Biochemist: The target is a YciI family protein from Solirubrobacterales: MFVLSLTYIVDLEEVDRVRDDHLAWISTQYEAGRFIASGPKVPRTGGVILAKAMPRDELDEVIASDPFTREGIATYNVAQFTATTTADELAALQERV

The starting nanobody, numbered sequentially along its chain, is: QVQLVESGGGLVQAGDSLRLSCAASGLIDSIYWSGWFRQAPGREREFVASINLRKNKKYGTDSVKGRFAISRDNAKNTMYLQMNSLKPEDTAVYYCAALLRRRGRPPQLYWGQGTQVTVSS

The predicted pose of the binder on its target:
Amino acid sequence: MFVLSLTYIVDLEEVDRVRDDHLAWISTQYEAGRFIASGPKVPRTGGVILAKAMPRDELDEVIASDPFTREGIATYNVAQFTATTTADELAALQERV
Amino acid sequence: QVQLVESGGGLVQAGDSLRLSCAASGLIDSIYWSGWFRQAPGREREFVASINLRKNKKYGTDSVKGRFAISRDNAKNTMYLQMNSLKPEDTAVYYCAALLRRRGRPPQLYWGQGTQVTVSS
Repeated sequence: MFVLSLTYIVDLEEVDRVRDDHLAWISTQYEAGRFIASGPKVPRTGGVILAKAMPRDELDEVIASDPFTREGIATYNVAQFTATTTADELAALQERV
Repeated sequence: QVQLVESGGGLVQAGDSLRLSCAASGLIDSIYWSGWFRQAPGREREFVASINLRKNKKYGTDSVKGRFAISRDNAKNTMYLQMNSLKPEDTAVYYCAALLRRRGRPPQLYWGQGTQVTVSS
């Protein structure tokens, strides 16, 4: 699985200008079954996306297609982990070692 | 790879000015965005100001607009942050950052080591 940490690299007025396009893109990723949870950081310095396991080249294409990436609004930091333990309601996300 | 070296930090009084410098070396032709972030103790690193080199546009967070000015000297591969009318709340470690275009991967920030700016009341 992946934890995607977005860092805003412009002021919030610019973030807000592209935000609707970003949220539309987010919706397409949920419909594709790639994203589990997402939202803004507190304080609002960026965002976090929790993504299912996928090939890293696929993840890189997904990131490159984000309007925030394309418009120079945010940059991604990627942390990969193996979800060996999950809450019961998230058992379908559990990964074998 | 790119190396970023900040300089120009120091201890000043409220109302003073400082100019920070960020010298870039290495694969500098791949840089298309440069900027400044700052981090106060116990806080997350926050955006201050940036230049998008492809769009030739400058950005700045609301708390520094009208006081801080970002600029670049292309001949020296150096970015500057002119900080005027400094306030105690501007006290932080200031980091230079750059985005490089990467083949087959999304862009990622590269960071300098940081320079301390301390503004006393």

Structural biologist: All structures and binding effects here are computed predictions, not measurements.

Biochemist: Would isoleucine in place of the nanobody's Pro107, in CDR3, make predicted binding weaker or stronger?

Structural biologist: Weaker, most likely. The proline's backbone hydrogen-bonds to target Thr75, whereas the variant has no reliable predicted placement. The rigid ring may help shape the loop.

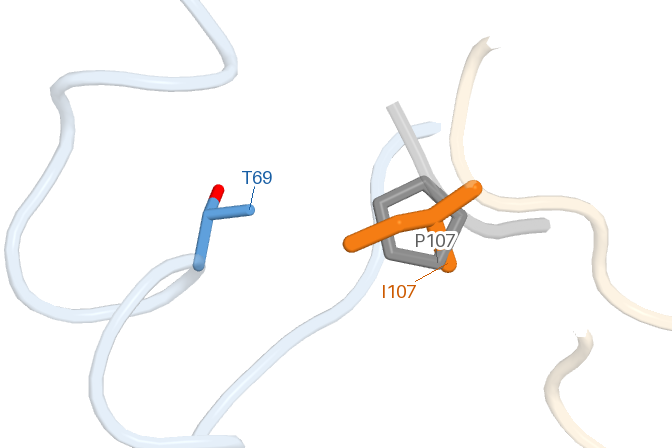
Isoleucine (orange) in place of Pro107 (gray), laid onto the starting pose, with target Thr69 in blue. Dashes in these pictures mark polar contacts in a single prediction; the description keeps to bonds found in a majority of the models.

Biochemist: If built, would a variant with methionine in place of neighboring Pro106 beat the starting design?

Structural biologist: Probably not; it should fall short. Pro106 rests against Asp60 and Ile63 on a target helix. With methionine, the complex is too uncertain for contacts to explain why.

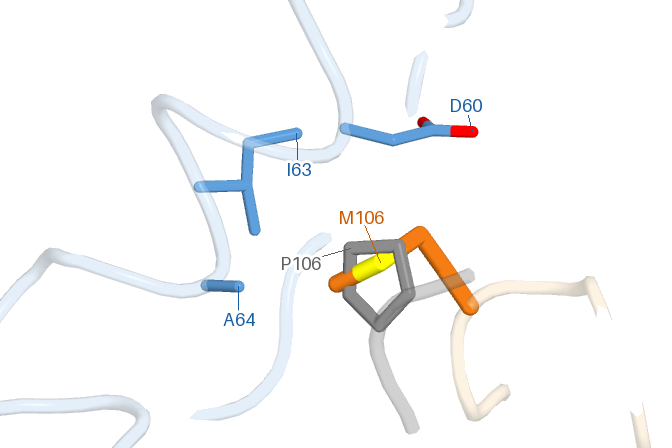
Methionine in place of Pro106, with target Asp60, Ile63 and Ala64.

Biochemist: Is the variant with leucine in place of Pro106 expected to bind better or worse?

Structural biologist: Better, by prediction, so it becomes the incumbent. Leucine keeps the contact with target Ile63, though not Asp60, and binder Glu44 gains one with target Pro43. There are apparent costs: binder Arg105 loses its salt bridge to Asp60, Pro107 loses its hydrogen bond, and binder Asp62 nears the like-charged target Glu13. A better hydrophobic fit may outweigh them.

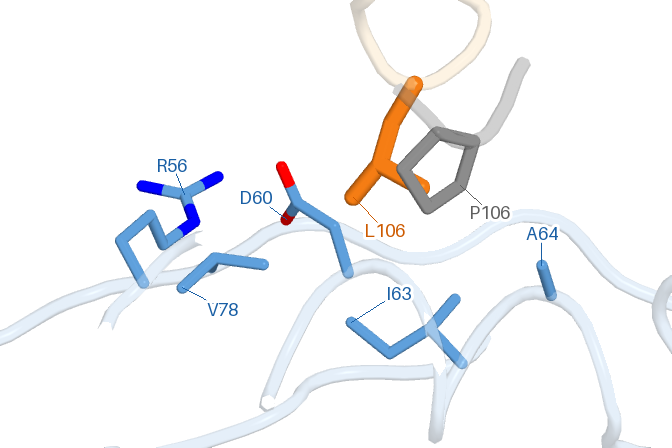
Leucine in place of Pro106, with target Asp60, Ile63 and Ala64.

Biochemist: Keeping that leucine, would glutamine in place of Trp33, in CDR1, weaken or strengthen the modelled binding?

Structural biologist: Strengthen it greatly, most likely, and this substitution is carried forward too. Like tryptophan, glutamine touches target Ile9 and hydrogen-bonds to its backbone, but it also bonds to the backbone of target Gly72. Its slim amide, both donor and acceptor, seems suited to bridging these loops. Binder Phe37 and Leu99 also gain packing on Ile9, Leu106 reaches target Ala64, and the like-charge encounter with Glu13 disappears.

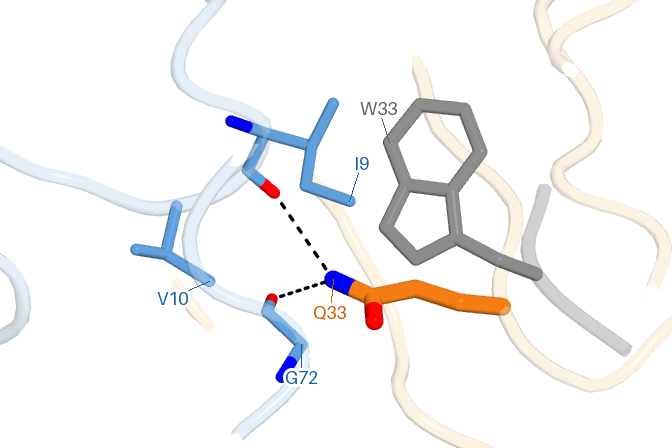
Glutamine in place of Trp33, with target Ile9, Val10 and Gly72.

Biochemist: Would phenylalanine in place of Leu109, in CDR3, beat this new incumbent?

Structural biologist: Probably not; I'd expect it to fall short. The ring retains leucine's contact with target Thr75 and reaches target Ile9, but binder Leu99 loses its own contact with Ile9. The extra bulk may displace a useful neighbor.

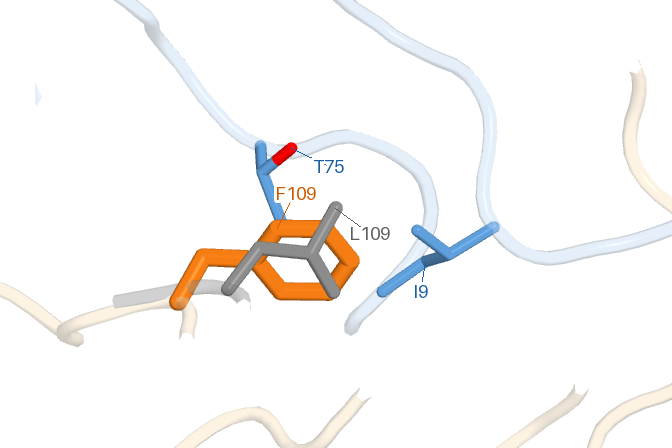
Phenylalanine in place of Leu109, with target Ile9 and Thr75.

Biochemist: Is methionine in place of Leu106 predicted to be better or worse for binding?

Structural biologist: Far worse, as modelled. In the incumbent, leucine lies against target Asp60, Ile63 and Ala64, while methionine meets only Ile63. Both are hydrophobic, so leucine's branched shape probably matters against this helix.

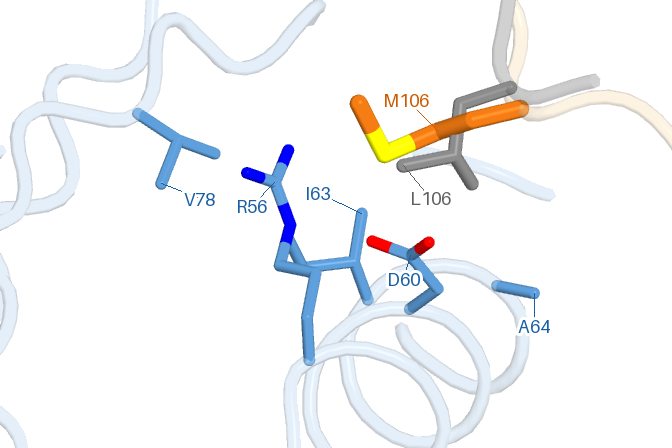
Methionine in place of Leu106, with target Asp60, Ile63 and Ala64.

Biochemist: Is tryptophan in place of Tyr59, in CDR2, predicted to weaken or strengthen binding?

Structural biologist: Probably neither; the designs are roughly equal, and tyrosine stays. Tryptophan covers target Val10 and Glu14, as tyrosine does, and adds Asp11, while binder Lys55 is no longer near the like-charged target Arg17. But binder Gln33 loses its Ile9 packing and its Gly72 bond, so gains and losses may cancel.

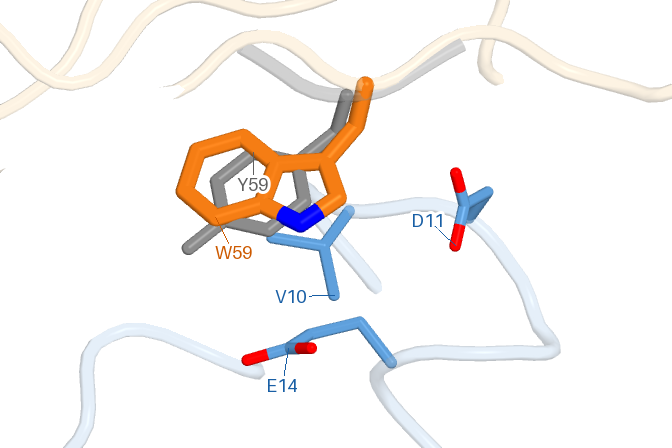
Tryptophan in place of Tyr59, with target Val10, Asp11 and Glu14.

Biochemist: Suppose the nanobody had serine in place of Pro107. Would it beat the incumbent?

Structural biologist: Probably not; it should fall far short. Proline now sits against target Thr69, whereas serine merely grazes target Tyr76, and binder Leu106 loses target Ala64. That suggests proline both supplies a contact and holds its neighbor in position.

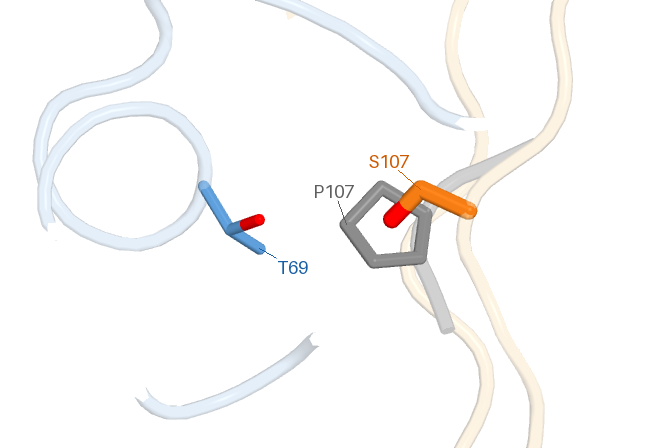
Serine in place of Pro107, with target Thr69.

Biochemist: With leucine in place of Tyr59, is the nanobody expected to bind better or worse?

Structural biologist: Much worse, the prediction says. Tyrosine spans target Val10 and Glu14, but the leucine variant cannot be placed with confidence. Hydrophobicity alone may be no substitute for a broad, flat ring.

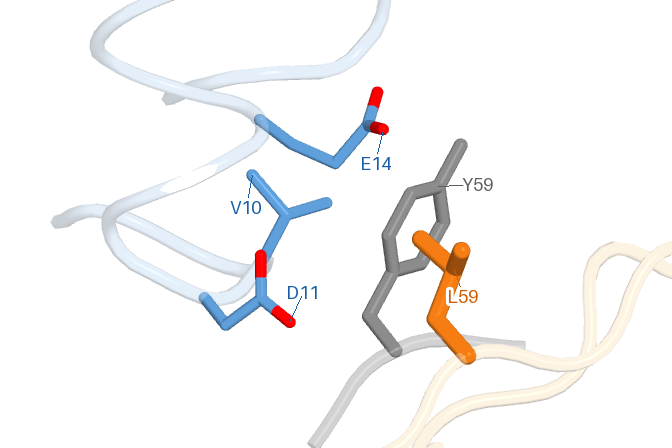
Leucine in place of Tyr59, with target Val10, Asp11 and Glu14.

Biochemist: With tyrosine in place of Leu99, in CDR3, is the computed binding weaker or stronger?

Structural biologist: Weaker, most likely. Tyrosine keeps leucine's contact with target Ile9 and adds Thr75, but binder Gln33 loses its hydrogen bond to target Gly72. Accommodating the ring may cost more than the added contact returns.

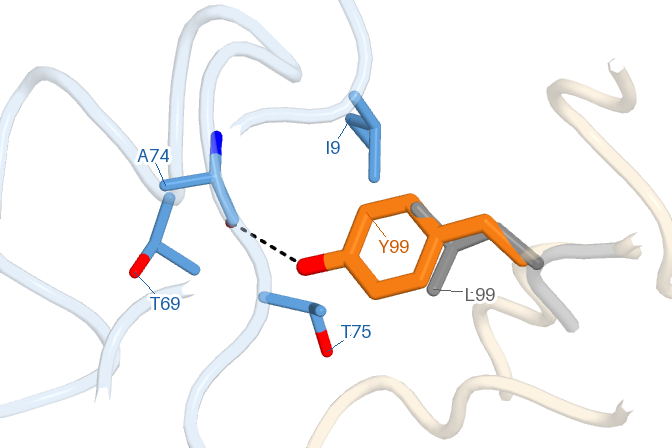
Tyrosine in place of Leu99, with target Ile9, Thr69, Ala74 and Thr75.

Biochemist: If built, would the design with glutamine in place of Leu109 outdo the incumbent?

Structural biologist: Probably not; it should trail by a long way. Glutamine still touches target Thr75 and even hydrogen-bonds to it. However, binder Leu99 loses target Ile9, and binder Lys57 approaches the similarly positive target Arg17. The new bond may not repay stripping water from the amide.

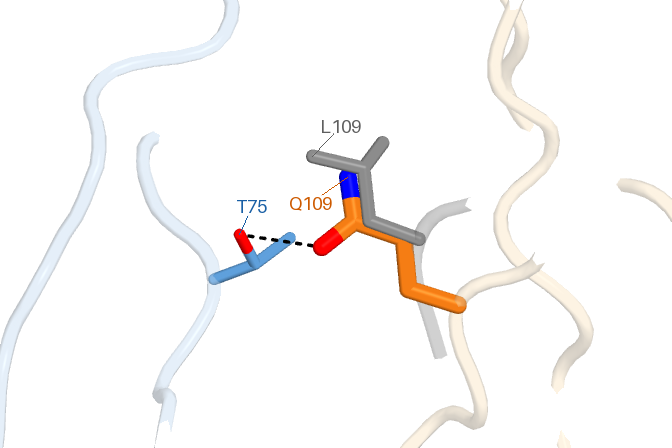
Glutamine in place of Leu109, with target Thr75.

Biochemist: And glutamine in place of Leu106: better or worse?

Structural biologist: Worse, by prediction. Glutamine holds on to target Ile63 but gives up Asp60 and Ala64, and binder Gly60 loses its backbone hydrogen bond to target Asp11. As with methionine, a longer, more flexible side chain seems to fit this helix less well.

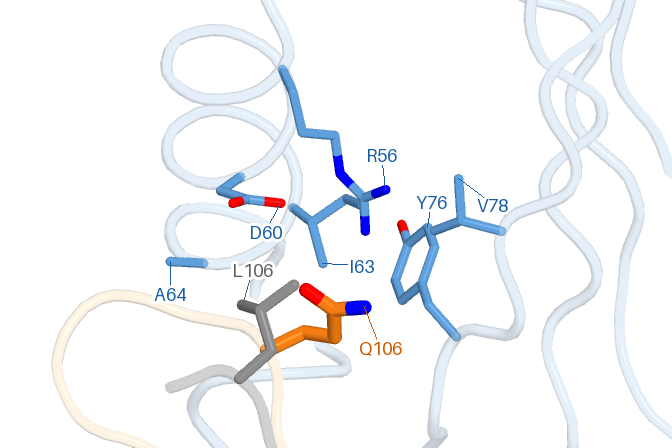
Glutamine in place of Leu106, with target Asp60, Ile63 and Ala64.

Biochemist: Would isoleucine in place of Leu109 be expected to weaken or strengthen binding?

Structural biologist: Probably neither; this trial is about even, so leucine stays. Either isomer rests on target Thr75, and no other contacts change. The site seems to accept an aliphatic side chain of this size wherever it branches.

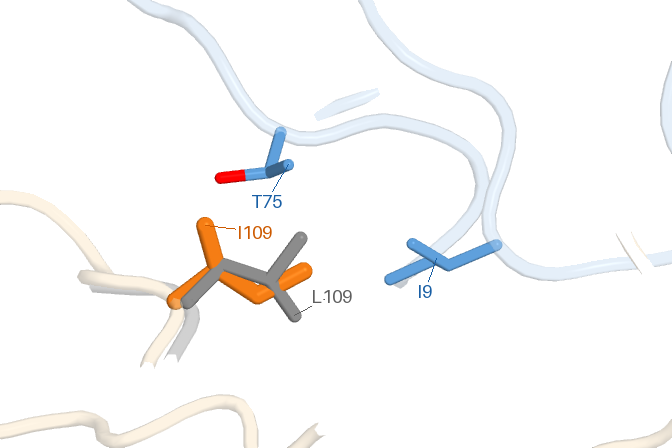
Isoleucine in place of Leu109, with target Ile9 and Thr75.

Biochemist: Would a nanobody made with alanine in place of Tyr59 beat the incumbent?

Structural biologist: Probably not; it should be far behind. No dependable bound arrangement emerges, though a methyl group would be unlikely to cover target Val10 and Glu14 as tyrosine does.

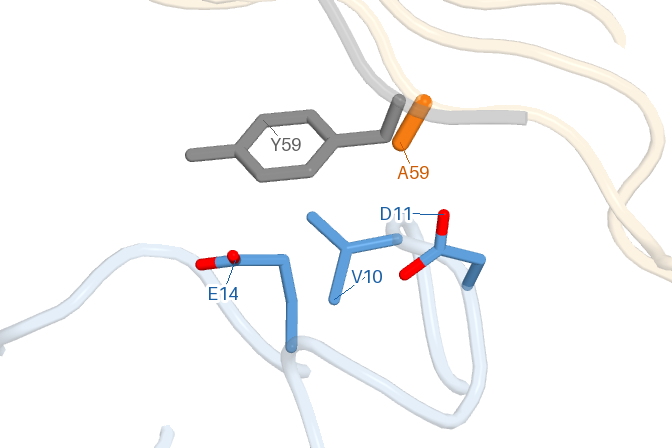
Alanine in place of Tyr59, with target Val10, Asp11 and Glu14.

Biochemist: Does isoleucine in place of Tyr59 make predicted binding better or worse?

Structural biologist: Far worse, as computed. Its contacts are too uncertain to compare with tyrosine's. Still, leucine, alanine and isoleucine all fare badly where tryptophan holds level, which points to a need for an aromatic ring.

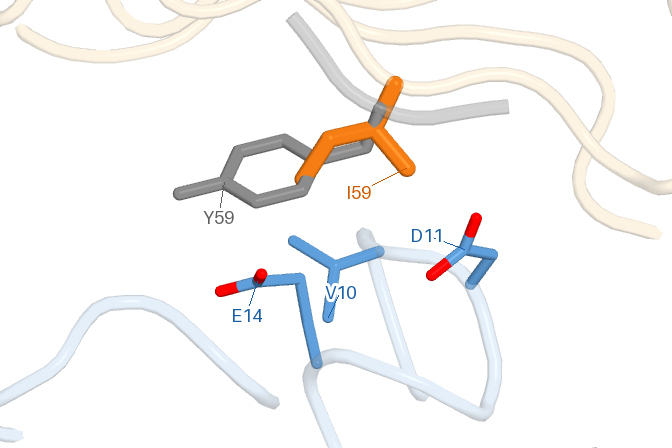
Isoleucine in place of Tyr59, with target Val10, Asp11 and Glu14.

Biochemist: Would valine in place of Leu99 make the modelled binding weaker or stronger?

Structural biologist: Much stronger, most likely, making this the incumbent. Leucine touches target Ile9, while valine touches both Ile9 and Thr75. Binder Leu109 gains target Thr7, and binder Gln33 settles against target Gly72, although it loses its bond to the Ile9 backbone. Tyrosine reaches Thr75 too, so that contact alone cannot explain the gain. Compact valine may let its neighbors seat more closely.

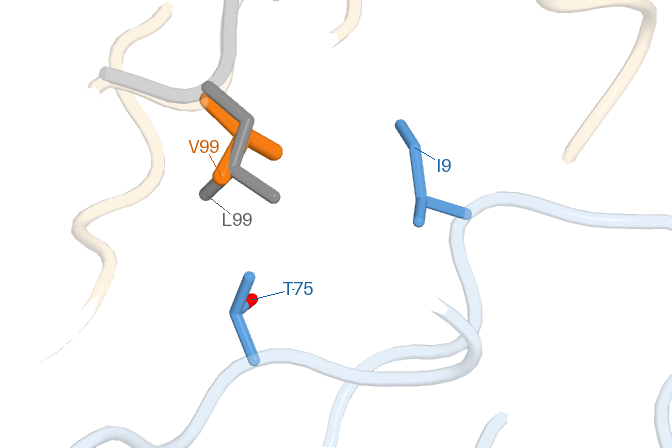
Valine in place of Leu99, with target Ile9 and Thr75.

Biochemist: Built on that design, would tryptophan in place of Ser50, in CDR2, come out ahead?

Structural biologist: Probably not; it should fall far short. Serine tucks against target Ile9 and hydrogen-bonds to its backbone. The tryptophan variant has no trustworthy placement, plausibly because the space is too tight for its rings.

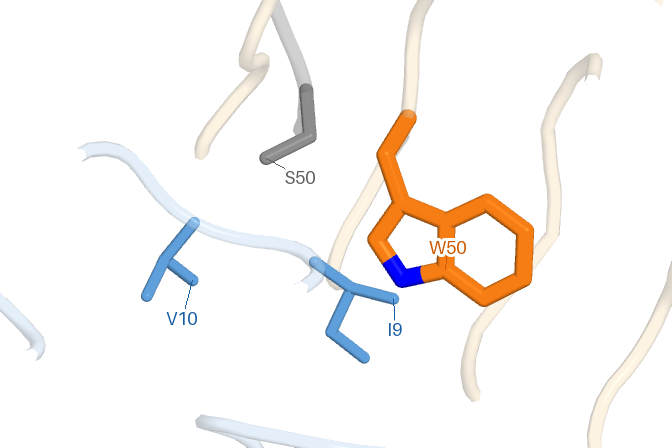
Tryptophan in place of Ser50, with target Ile9 and Val10.

Biochemist: Which design is best overall?

Structural biologist: The one with glutamine in place of Trp33, valine in place of Leu99 and leucine in place of Pro106. Its interface is modelled with confidence, and it is predicted to bind far better than the start: QVQLVESGGGLVQAGDSLRLSCAASGLIDSIYQSGWFRQAPGREREFVASINLRKNKKYGTDSVKGRFAISRDNAKNTMYLQMNSLKPEDTAVYYCAAVLRRRGRLPQLYWGQGTQVTVSS

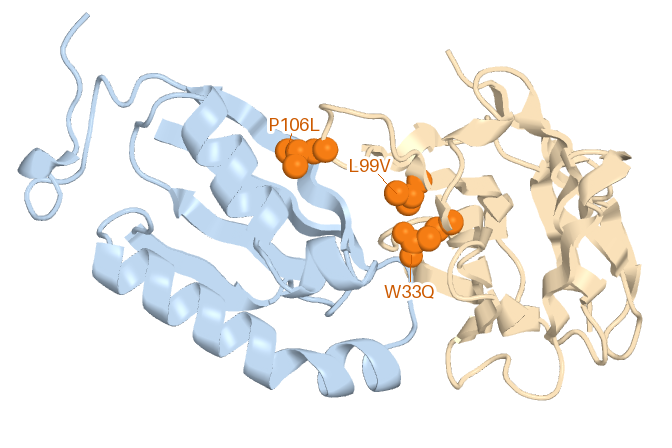
The final complex, with the target pale blue, the binder pale orange and the substituted side chains as orange spheres.

Biochemist: So what does this target want from a binder?

Structural biologist: The predictions favor a close fit around target Ile9, supplied by binder Gln33, Ser50 and Val99 and the framework's Phe37 and Phe47. They prefer a slim polar side chain at 33 that bonds to the target's backbone, a small one at 50 and a compact hydrophobic one at 99. Binder position 59 does best with an aromatic ring over target Val10 and Glu14, and 109 with leucine or isoleucine against target Thr75. Binder Leu106 suits the helix around target Ile63, with Pro107 beside it on target Thr69. Binder Lys55 and Lys65 form salt bridges with target Glu71 and Glu13, though no trial tests their worth.

The predictions argue against large rings at 50, 99 or 109, glutamine at 106 or 109, methionine at 106, and giving up Pro107 or the ring at 59. They also favor judging each added contact alongside what its neighbors lose.